The target is a DUF4174 domain-containing protein from Ferruginibacter sp.

Target sequence: MNQMIFFSTMIVCLSGIVSSDTDKRQLLLFTQNKDTGLAEKQLAIWTEAQAEMQERDLTITVIAGNELLYKKYKVDSQTDFTVILLGKDGIEKLRTQNLLTANKLFALIDAMPMRRQEMRKKEKNQ

Starting nanobody, numbered sequentially rather than by an antibody scheme: DVQLQASGGGSVQAGGSLRLSCVASQNISNFNFMGWYRQVPGSQRERVALIFQQSLLYAGSVEGRFTISRDNAKNSIYLQMNNLKPEDSAVYYCRAYNGGDYWGQGTQVTVSS

Co-folded model of the target and the binder:
Amino acid sequence: MNQMIFFSTMIVCLSGIVSSDTDKRQLLLFTQNKDTGLAEKQLAIWTEAQAEMQERDLTITVIAGNELLYKKYKVDSQTDFTVILLGKDGIEKLRTQNLLTANKLFALIDAMPMRRQEMRKKEKNQ
Amino acid sequence: DVQLQASGGGSVQAGGSLRLSCVASQNISNFNFMGWYRQVPGSQRERVALIFQQSLLYAGSVEGRFTISRDNAKNSIYLQMNNLKPEDSAVYYCRAYNGGDYWGQGTQVTVSS
């Protein structure tokens, strides 16, 4: 476990590789380049909640036109907008074609056992 | 309140290049996302390029030809457009978001064959 945190900070869109784990939760935003406005609205929601996102170790990757990633995550290329949440274990926790509000996102994460442990640990470090 | 002024449009032959500039009235290091959009009369506005945090996103039709960039010292974003095609002809708008949603006036790009 000693060096796994070191590797979890690498997010590279060029290779079609999304970070595998360890200390970050991943939000994957799949969007078509049509002017639907949903991707922009979603980014605005997360931007306004940036502090709370960072406190939950969230990172955002925006994906368009990357067929390898569309295939990897089984995202329908004809769907205009898809959000996927990956846990720190790399496992999919949520998938939606609708806007994901900050309240829904945080409620889901805060109910996870690993998140509850993280919160207890932060309280002890006071 | 933030004001954005886009410039750099013009007429060019196919295969040519243009560089669009968008100057903000405030420090752009505070913006969470910024981008370029374009619109042909009678059509929906489409996203051309977007900067969000460390990520750059391009429309498939411009990937490899256009480059979006940011210069915080000059409070500016840019769109370098290379190998221009007639279908790139449109009014180009810059956009910025920092809790408020701000749009530039637009600058016309015309590419003749």

The structures are models and every effect on binding is predicted from them, not measured.

Carrying L50F/N98K, the binder is predicted to attach more firmly. In CDR2, Leu50 only grazes the target's Leu43, whereas the larger Phe50 rests against it, and the binder's Phe52 also reaches the target's Val62. Position 98 in CDR3 makes no lasting contact as Asn or Lys. Better hydrophobic packing is plausible, though the edits cannot be separated. Both enter the working design.

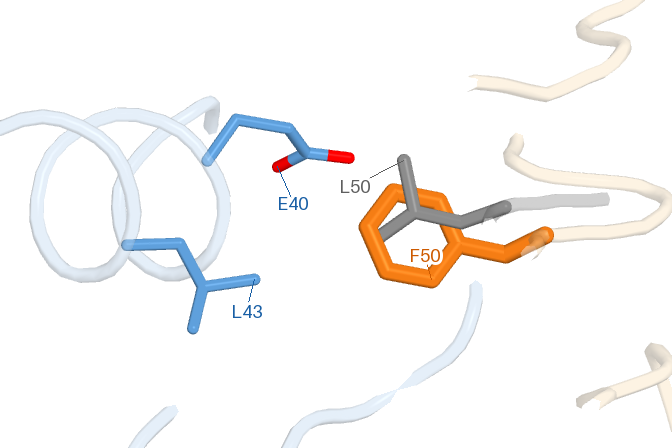
L50F beside the target's Glu40 and Leu43, with the old side chain gray, the new one orange and target residues blue. Throughout, dashed lines are the polar contacts of just the one model drawn; some don't hold up in repeat predictions, and the text doesn't count them.

When N32G is applied, binding should strengthen. This CDR1 residue largely gives up its contact with the target's Thr47, and the binder's Arg47 loses a backbone hydrogen bond to the target's Asn33. In exchange, Phe50 meets the target's Glu40, and the binder's Ser55 settles against the target's Val62, hydrogen bonding to its backbone. Glycine's small size or flexibility may let CDR2 seat better. The edit is kept.

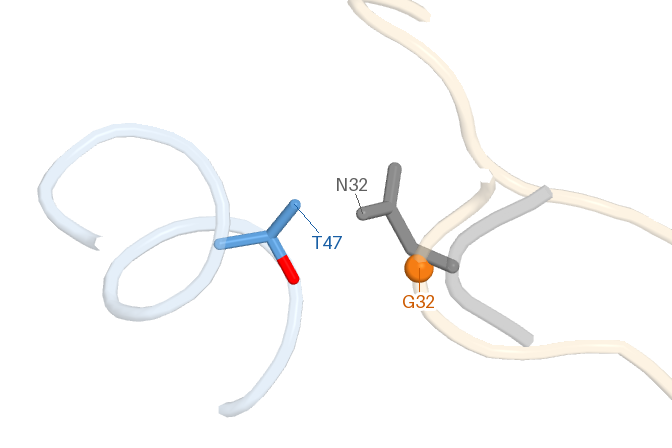
N32G near the target's Thr47.

For G32A/F52Q, the predicted verdict is strongly destabilizing. Ala32 restores contact with the target's Thr47, but in CDR2, Gln52 touches only Leu43 of the target patch that Phe52 covers: Leu43, Ile60 and Val62. The binder's Phe50, Ser55 and Tyr97 lose packing too. A polar amide is probably a poor cover for these aliphatic side chains, although Ala32 may share the blame. Neither edit is retained.

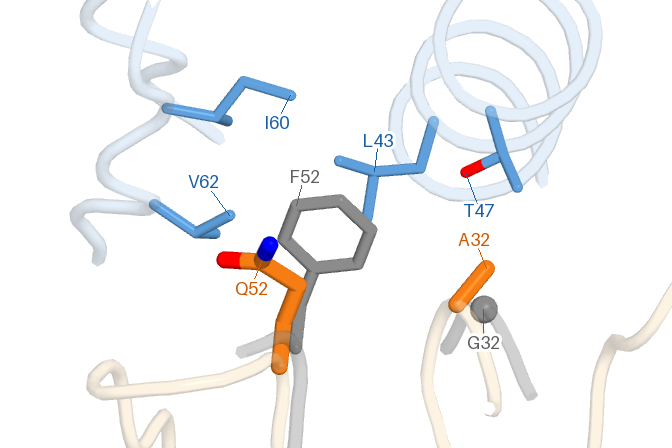
G32A/F52Q with the target's Leu43, Thr47, Ile60 and Val62.

F52Y/R95N likely disfavors complex formation and is set aside. Tyr52 keeps the phenylalanine's hydrophobic contacts. In CDR3, however, Arg95 lies against the target's Glu40 and forms a salt bridge with it, while the short, neutral Asn95 does neither. The lost charge pair is the more obvious explanation, but a cost from the tyrosine hydroxyl cannot be excluded.

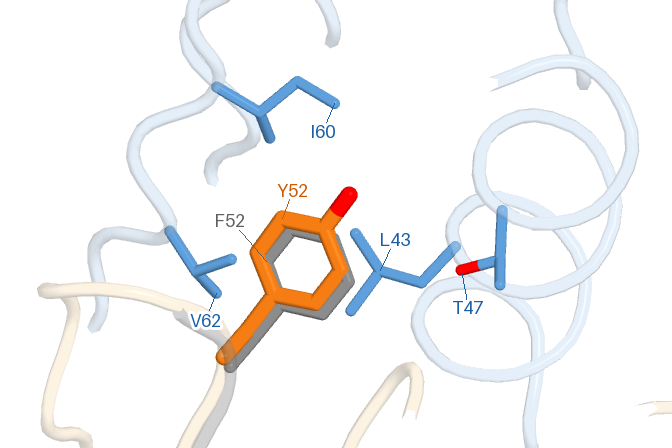
F52Y with the target's Leu43, Thr47, Ile60 and Val62.

Relative to the working design, F33W/Y97R makes the predicted interaction much weaker. Trp33 in CDR1 still touches the target's Glu40 and Leu43. In CDR3, Tyr97 lies along the target's helix at Ala44, Thr47 and Glu48, hydrogen bonding to the last. Arg97 keeps Ala44 and forms a salt bridge with Glu48 but loses the remaining packing. Perhaps charge cannot replace the flat ring, or tryptophan is too bulky. Both are dropped.

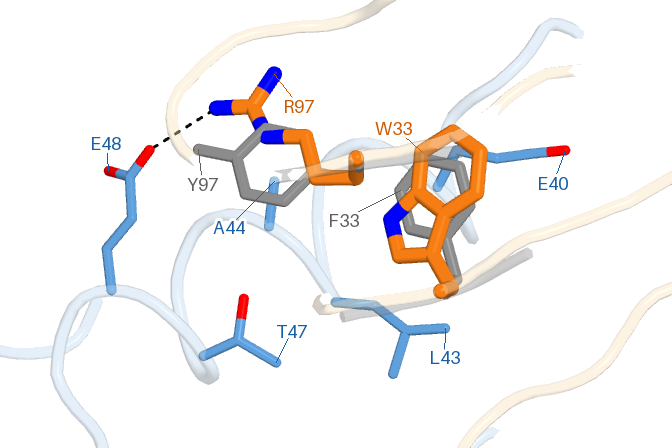
F33W/Y97R with the target's Glu40, Leu43, Ala44, Thr47 and Glu48.

With S55W/Y97N in place, the binder is expected to fall far short of the working design, which stands. Trp55 trades serine's hydrogen bond to the target's Val62 backbone for contacts with Leu43 and Ile60, and Asn97 lets go of the helix. The binder repositions, and its Phe52 loses the target's Ile60, suggesting that the indole competes for that surface.

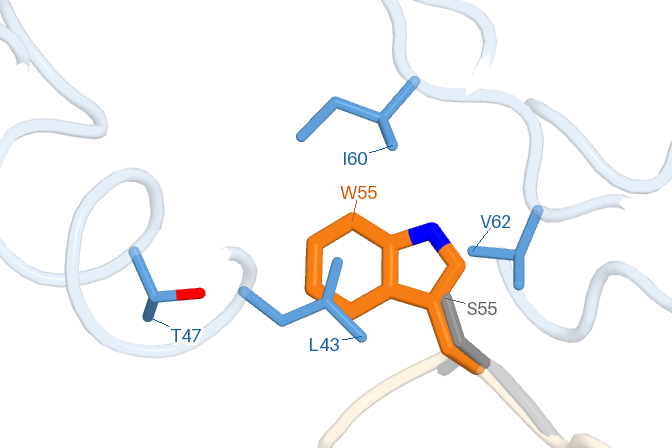
S55W with the target's Leu43, Thr47, Ile60 and Val62, the old binder superimposed on the new pose.

Carrying F33I/F52M, the binder should attach far less firmly. Ile33 retains the target's Glu40 and Leu43, but Met52 holds only Leu43, giving up Ile60 and Val62. The binder sits differently, and its Ser55 comes off the target's Val62. Both replacements are hydrophobic, so ring shape seems to matter at one or both positions. The pair is discarded.

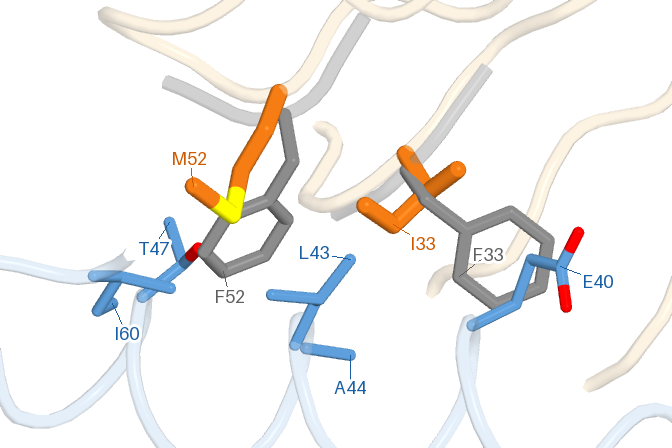
F33I/F52M with the target's Glu40, Leu43 and Ile60, the old binder superimposed on the new pose.

When F33I/G99S is applied, modelled binding weakens, so neither edit stays. Ile33 adds the target's Ala44 to its contacts, while Ser99 in CDR3 loses glycine's faint touch on the target's Glu48. The binder moves, gaining framework contacts with the target's Lys34 and Asp35, while its Phe52 and Ser55 leave the target's Val62. The new contacts apparently do not make up for a loosened CDR2.

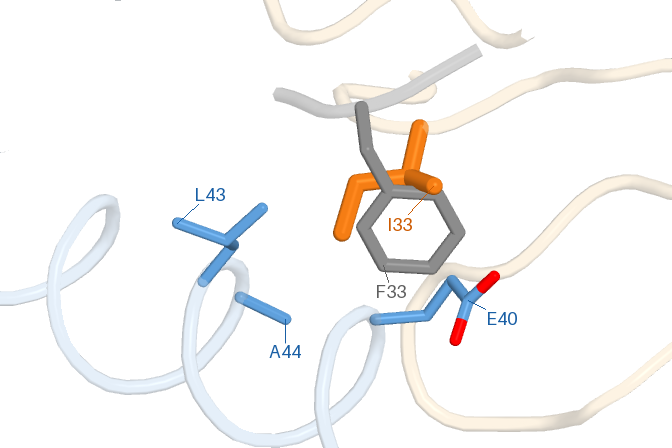
F33I with the target's Glu40, Leu43 and Ala44.

For S55N, the computed verdict is stabilizing. Serine hydrogen bonds to the target's backbone at Val62; asparagine bonds to it at both Ile60 and Val62 and also lies against Thr61. An amide can donate and accept hydrogen bonds, which suits the exposed backbone of a strand and seems to outweigh Phe52 losing the target's Val62. Asn55 joins the working design.

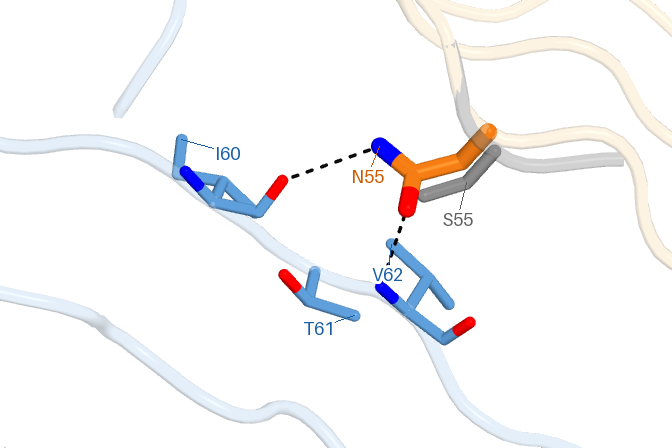
S55N along the target's Ile60, Thr61 and Val62.

F33K/Y58T/R95Y likely disfavors complex formation severely and is rejected. The modelling yields no reliable placement, so the new contacts cannot be read. The binder's Tyr58 has no persistent contact to lose, but the other edits remove both the ring over the target's Leu43 and a salt bridge to its Glu40, either of which could be costly.

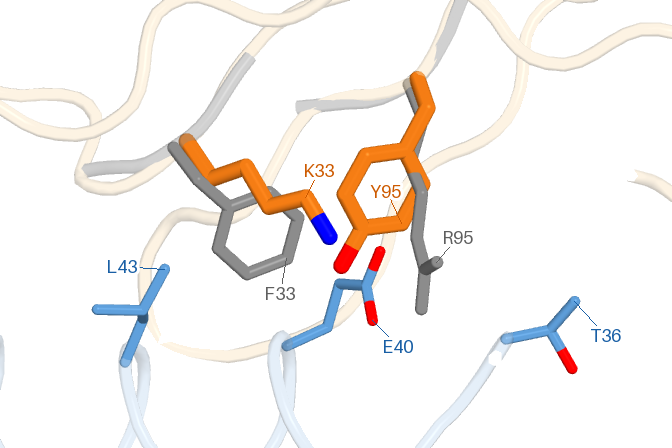
F33K/R95Y near the target's Thr36, Glu40 and Leu43, the variant superimposed on the earlier design's pose.

Relative to the working design, L57I makes the predicted interaction neither appreciably stronger nor weaker. Both isomers at this CDR2 position rest on the target's Val62 and Ala64, a surface that seems indifferent to where the side chain branches. Leu57 stays for now.

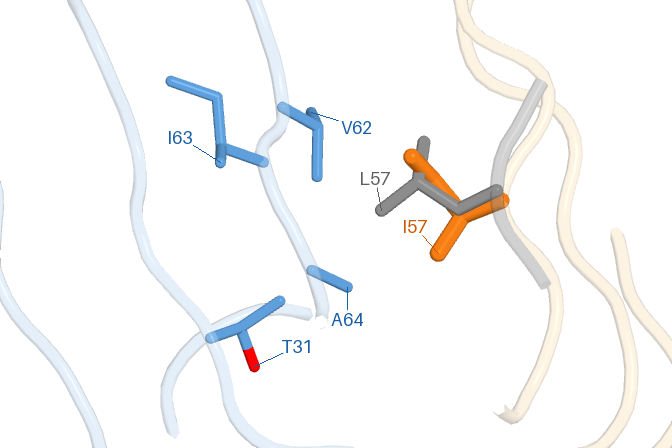
L57I with the target's Thr31, Val62, Ile63 and Ala64.

With G32S/F33N/L57S in place, the binder is predicted to underperform the working design. Ser32 touches the target's Ala44 and Thr47. The binder's new Asn33 hydrogen bonds to the target's Glu40 backbone but abandons Leu43, and Ser57 scarcely reaches Val62 and Ala64. As the binder resettles, its Asn55 loses its hydrogen bonds to the strand. Lost hydrophobic cover probably contributes, and none of the edits is kept.

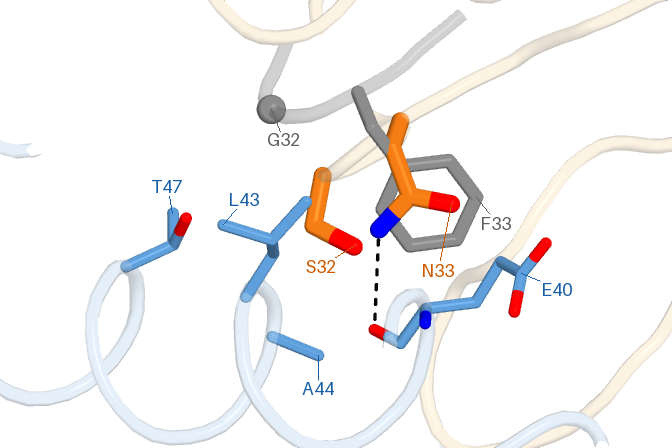
G32S/F33N with the target's Glu40, Leu43, Ala44 and Thr47.

Carrying G99K, the binder should attach about as firmly as before. Lysine might be expected to pair with the target's Glu48, but it stays as peripheral as glycine. The binder's Arg47 loses hydrogen bonds to the target's Thr31 and Gln32 without evident net cost. Gly99 remains.

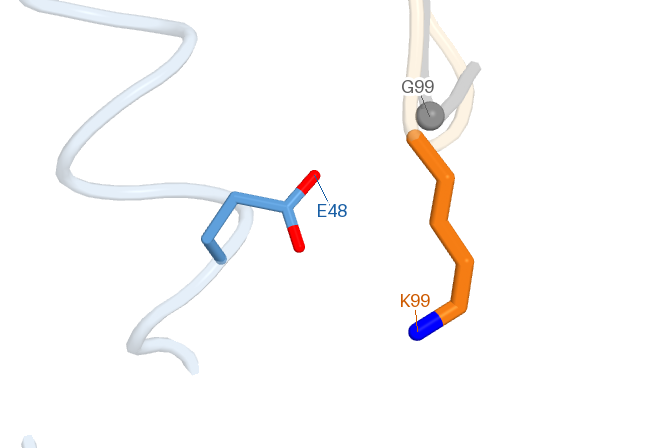
G99K near the target's Glu48.

When A59G is applied, predicted binding persists essentially unchanged. Alanine and glycine at this CDR2 position both just brush the target's Asn33, so the methyl group seems to contribute little, even though the binder's placement changes. The edit is not adopted.

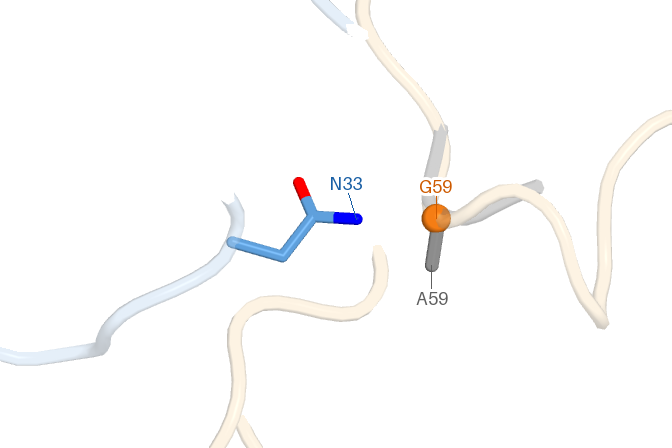
A59G near the target's Asn33, the old binder superimposed on the new pose.

For F33M, the predicted verdict is strongly destabilizing, and here position 33 changes alone. Met33 keeps the target's Glu40 but loses Leu43. The binder moves, and its Asn55 loses the packing on the target's Thr61 and Val62 along with the hydrogen bond to Val62. The rigid ring may therefore help hold CDR2 in register with the strand. Phe33 stays.

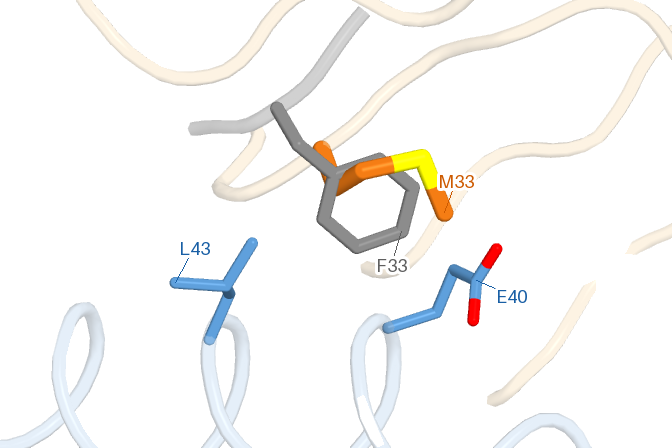
F33M with the target's Glu40 and Leu43.

F50L/L57I/G99A likely favors complex formation, and all three edits are carried forward. Leu50 now meets the target's Glu40 and Leu43 just as phenylalanine does, Ile57 keeps Val62 and Ala64, and Ala99 remains marginal to Glu48. The contacts do not explain the gain, and L57I alone was neutral earlier. The reversal at position 50 suggests that the ring is dispensable in this setting.

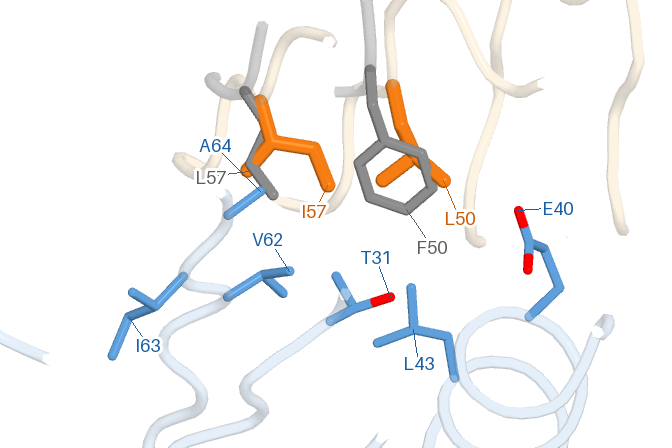
F50L/L57I with the target's Glu40, Leu43, Val62 and Ala64.

Relative to the working design, F33W/F52L makes the computed interaction far weaker. Trp33 loses the target's Leu43, and Leu52 only skims Leu43, Ile60 and Val62. The binder's Leu50 also comes away from the helix. The target's Leu43 is thus left largely uncovered, a plausible cause of the decline. Both phenylalanines are retained.

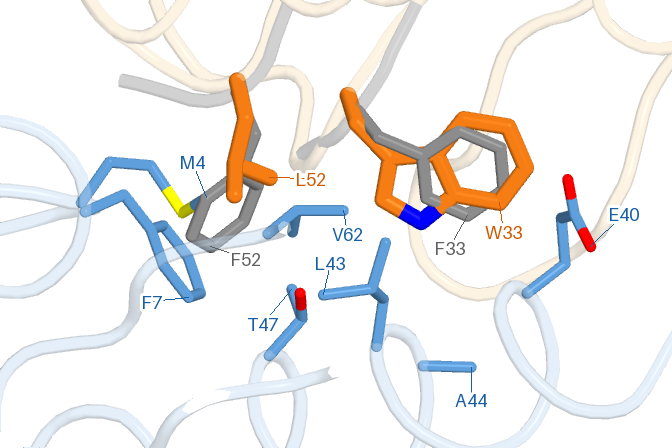
F33W/F52L with the target's Glu40, Leu43, Thr47 and Val62, the old binder superimposed on the new pose.

With F33Y/I57L in place, the binder is expected to roughly match the working design, which is left as it is. Tyr33 preserves the contacts with the target's Glu40 and Leu43, consistent with a preference for a six-membered ring. Leu57 keeps the target's Ala64 and exchanges Val62 for Thr31, while the binder's Arg47 loses its hydrogen bond to that threonine.

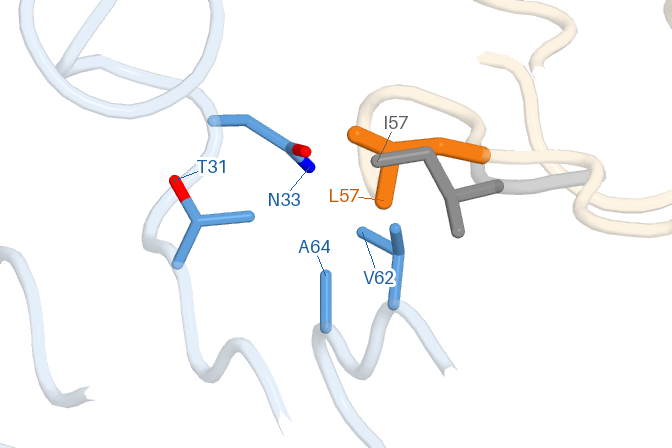
I57L with the target's Thr31, Asn33, Val62 and Ala64.

Carrying F52Y/Y97V, the binder is predicted to attach much less firmly. Tyr52 still covers the target's Leu43 and Ile60, but the short Val97 hardly reaches Ala44 and loses Thr47 and Glu48, hydrogen bond included. The binder's Leu50 leaves the helix, and its Asn55 loses the bond to the target's Ile60. Removing Tyr97 looks the likelier cause, though Tyr52 is never tested alone. Neither edit is kept.

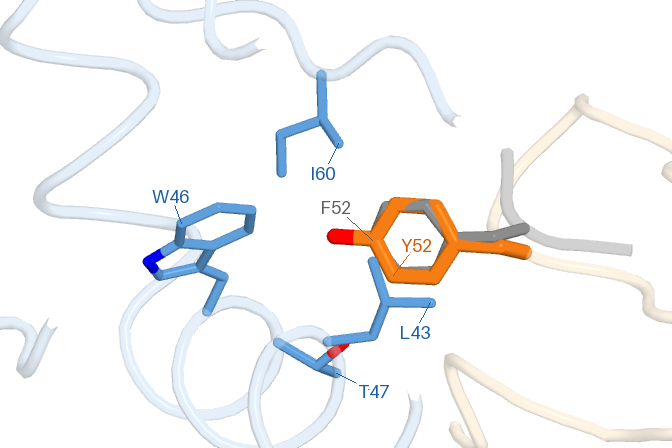
F52Y with the target's Leu43, Trp46, Thr47 and Ile60.

The best design overall is the one produced by F50L/L57I/G99A. It differs from the start by N32G/S55N/L57I/N98K/G99A, has a confidently modelled interface and is predicted to bind far better.

Final sequence: DVQLQASGGGSVQAGGSLRLSCVASQNISNFGFMGWYRQVPGSQRERVALIFQQNLIYAGSVEGRFTISRDNAKNSIYLQMNNLKPEDSAVYYCRAYKAGDYWGQGTQVTVSS

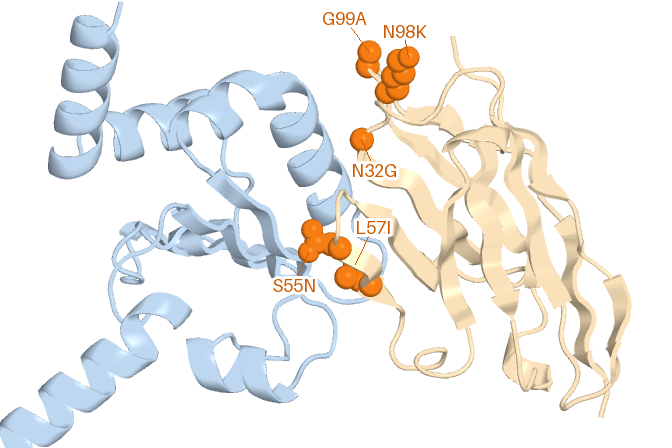
The final complex, with the target pale blue, the binder pale orange and side chains that differ from the start as orange spheres.

The predictions favor a binder that covers the target's helix from Glu40 to Glu48 while holding the strand from Ile60 to Val62. Around the target's Leu43, they favor phenylalanine at binder positions 33 and 52, with leucine or phenylalanine at 50. Tyrosine appears tolerated at 33. The target's Glu40 is met by salt bridges from the binder's Arg47 and Arg95 and a hydrogen bond from Tyr37, although the framework residues Tyr37 and Arg47 are never varied. The binder's Tyr97 supplies a ring along the helix and a hydroxyl for the target's Glu48.

On the strand, the models prefer asparagine at binder position 55 to bond with the backbone, and leucine or isoleucine at 57 over the target's Val62 and Ala64. Glycine is favored at binder position 32, while 59, 98 and 99 lie at the margins.

What the predictions discourage is replacing the binder's Phe33 with a non-aromatic residue or tryptophan, giving up the ring at 52, or removing Arg95 or Tyr97. Apart from F33M, those warnings rest on combined edits. Fresh contacts elsewhere are not expected to help much if they come at the cost of covering the target's Leu43 or holding its strand.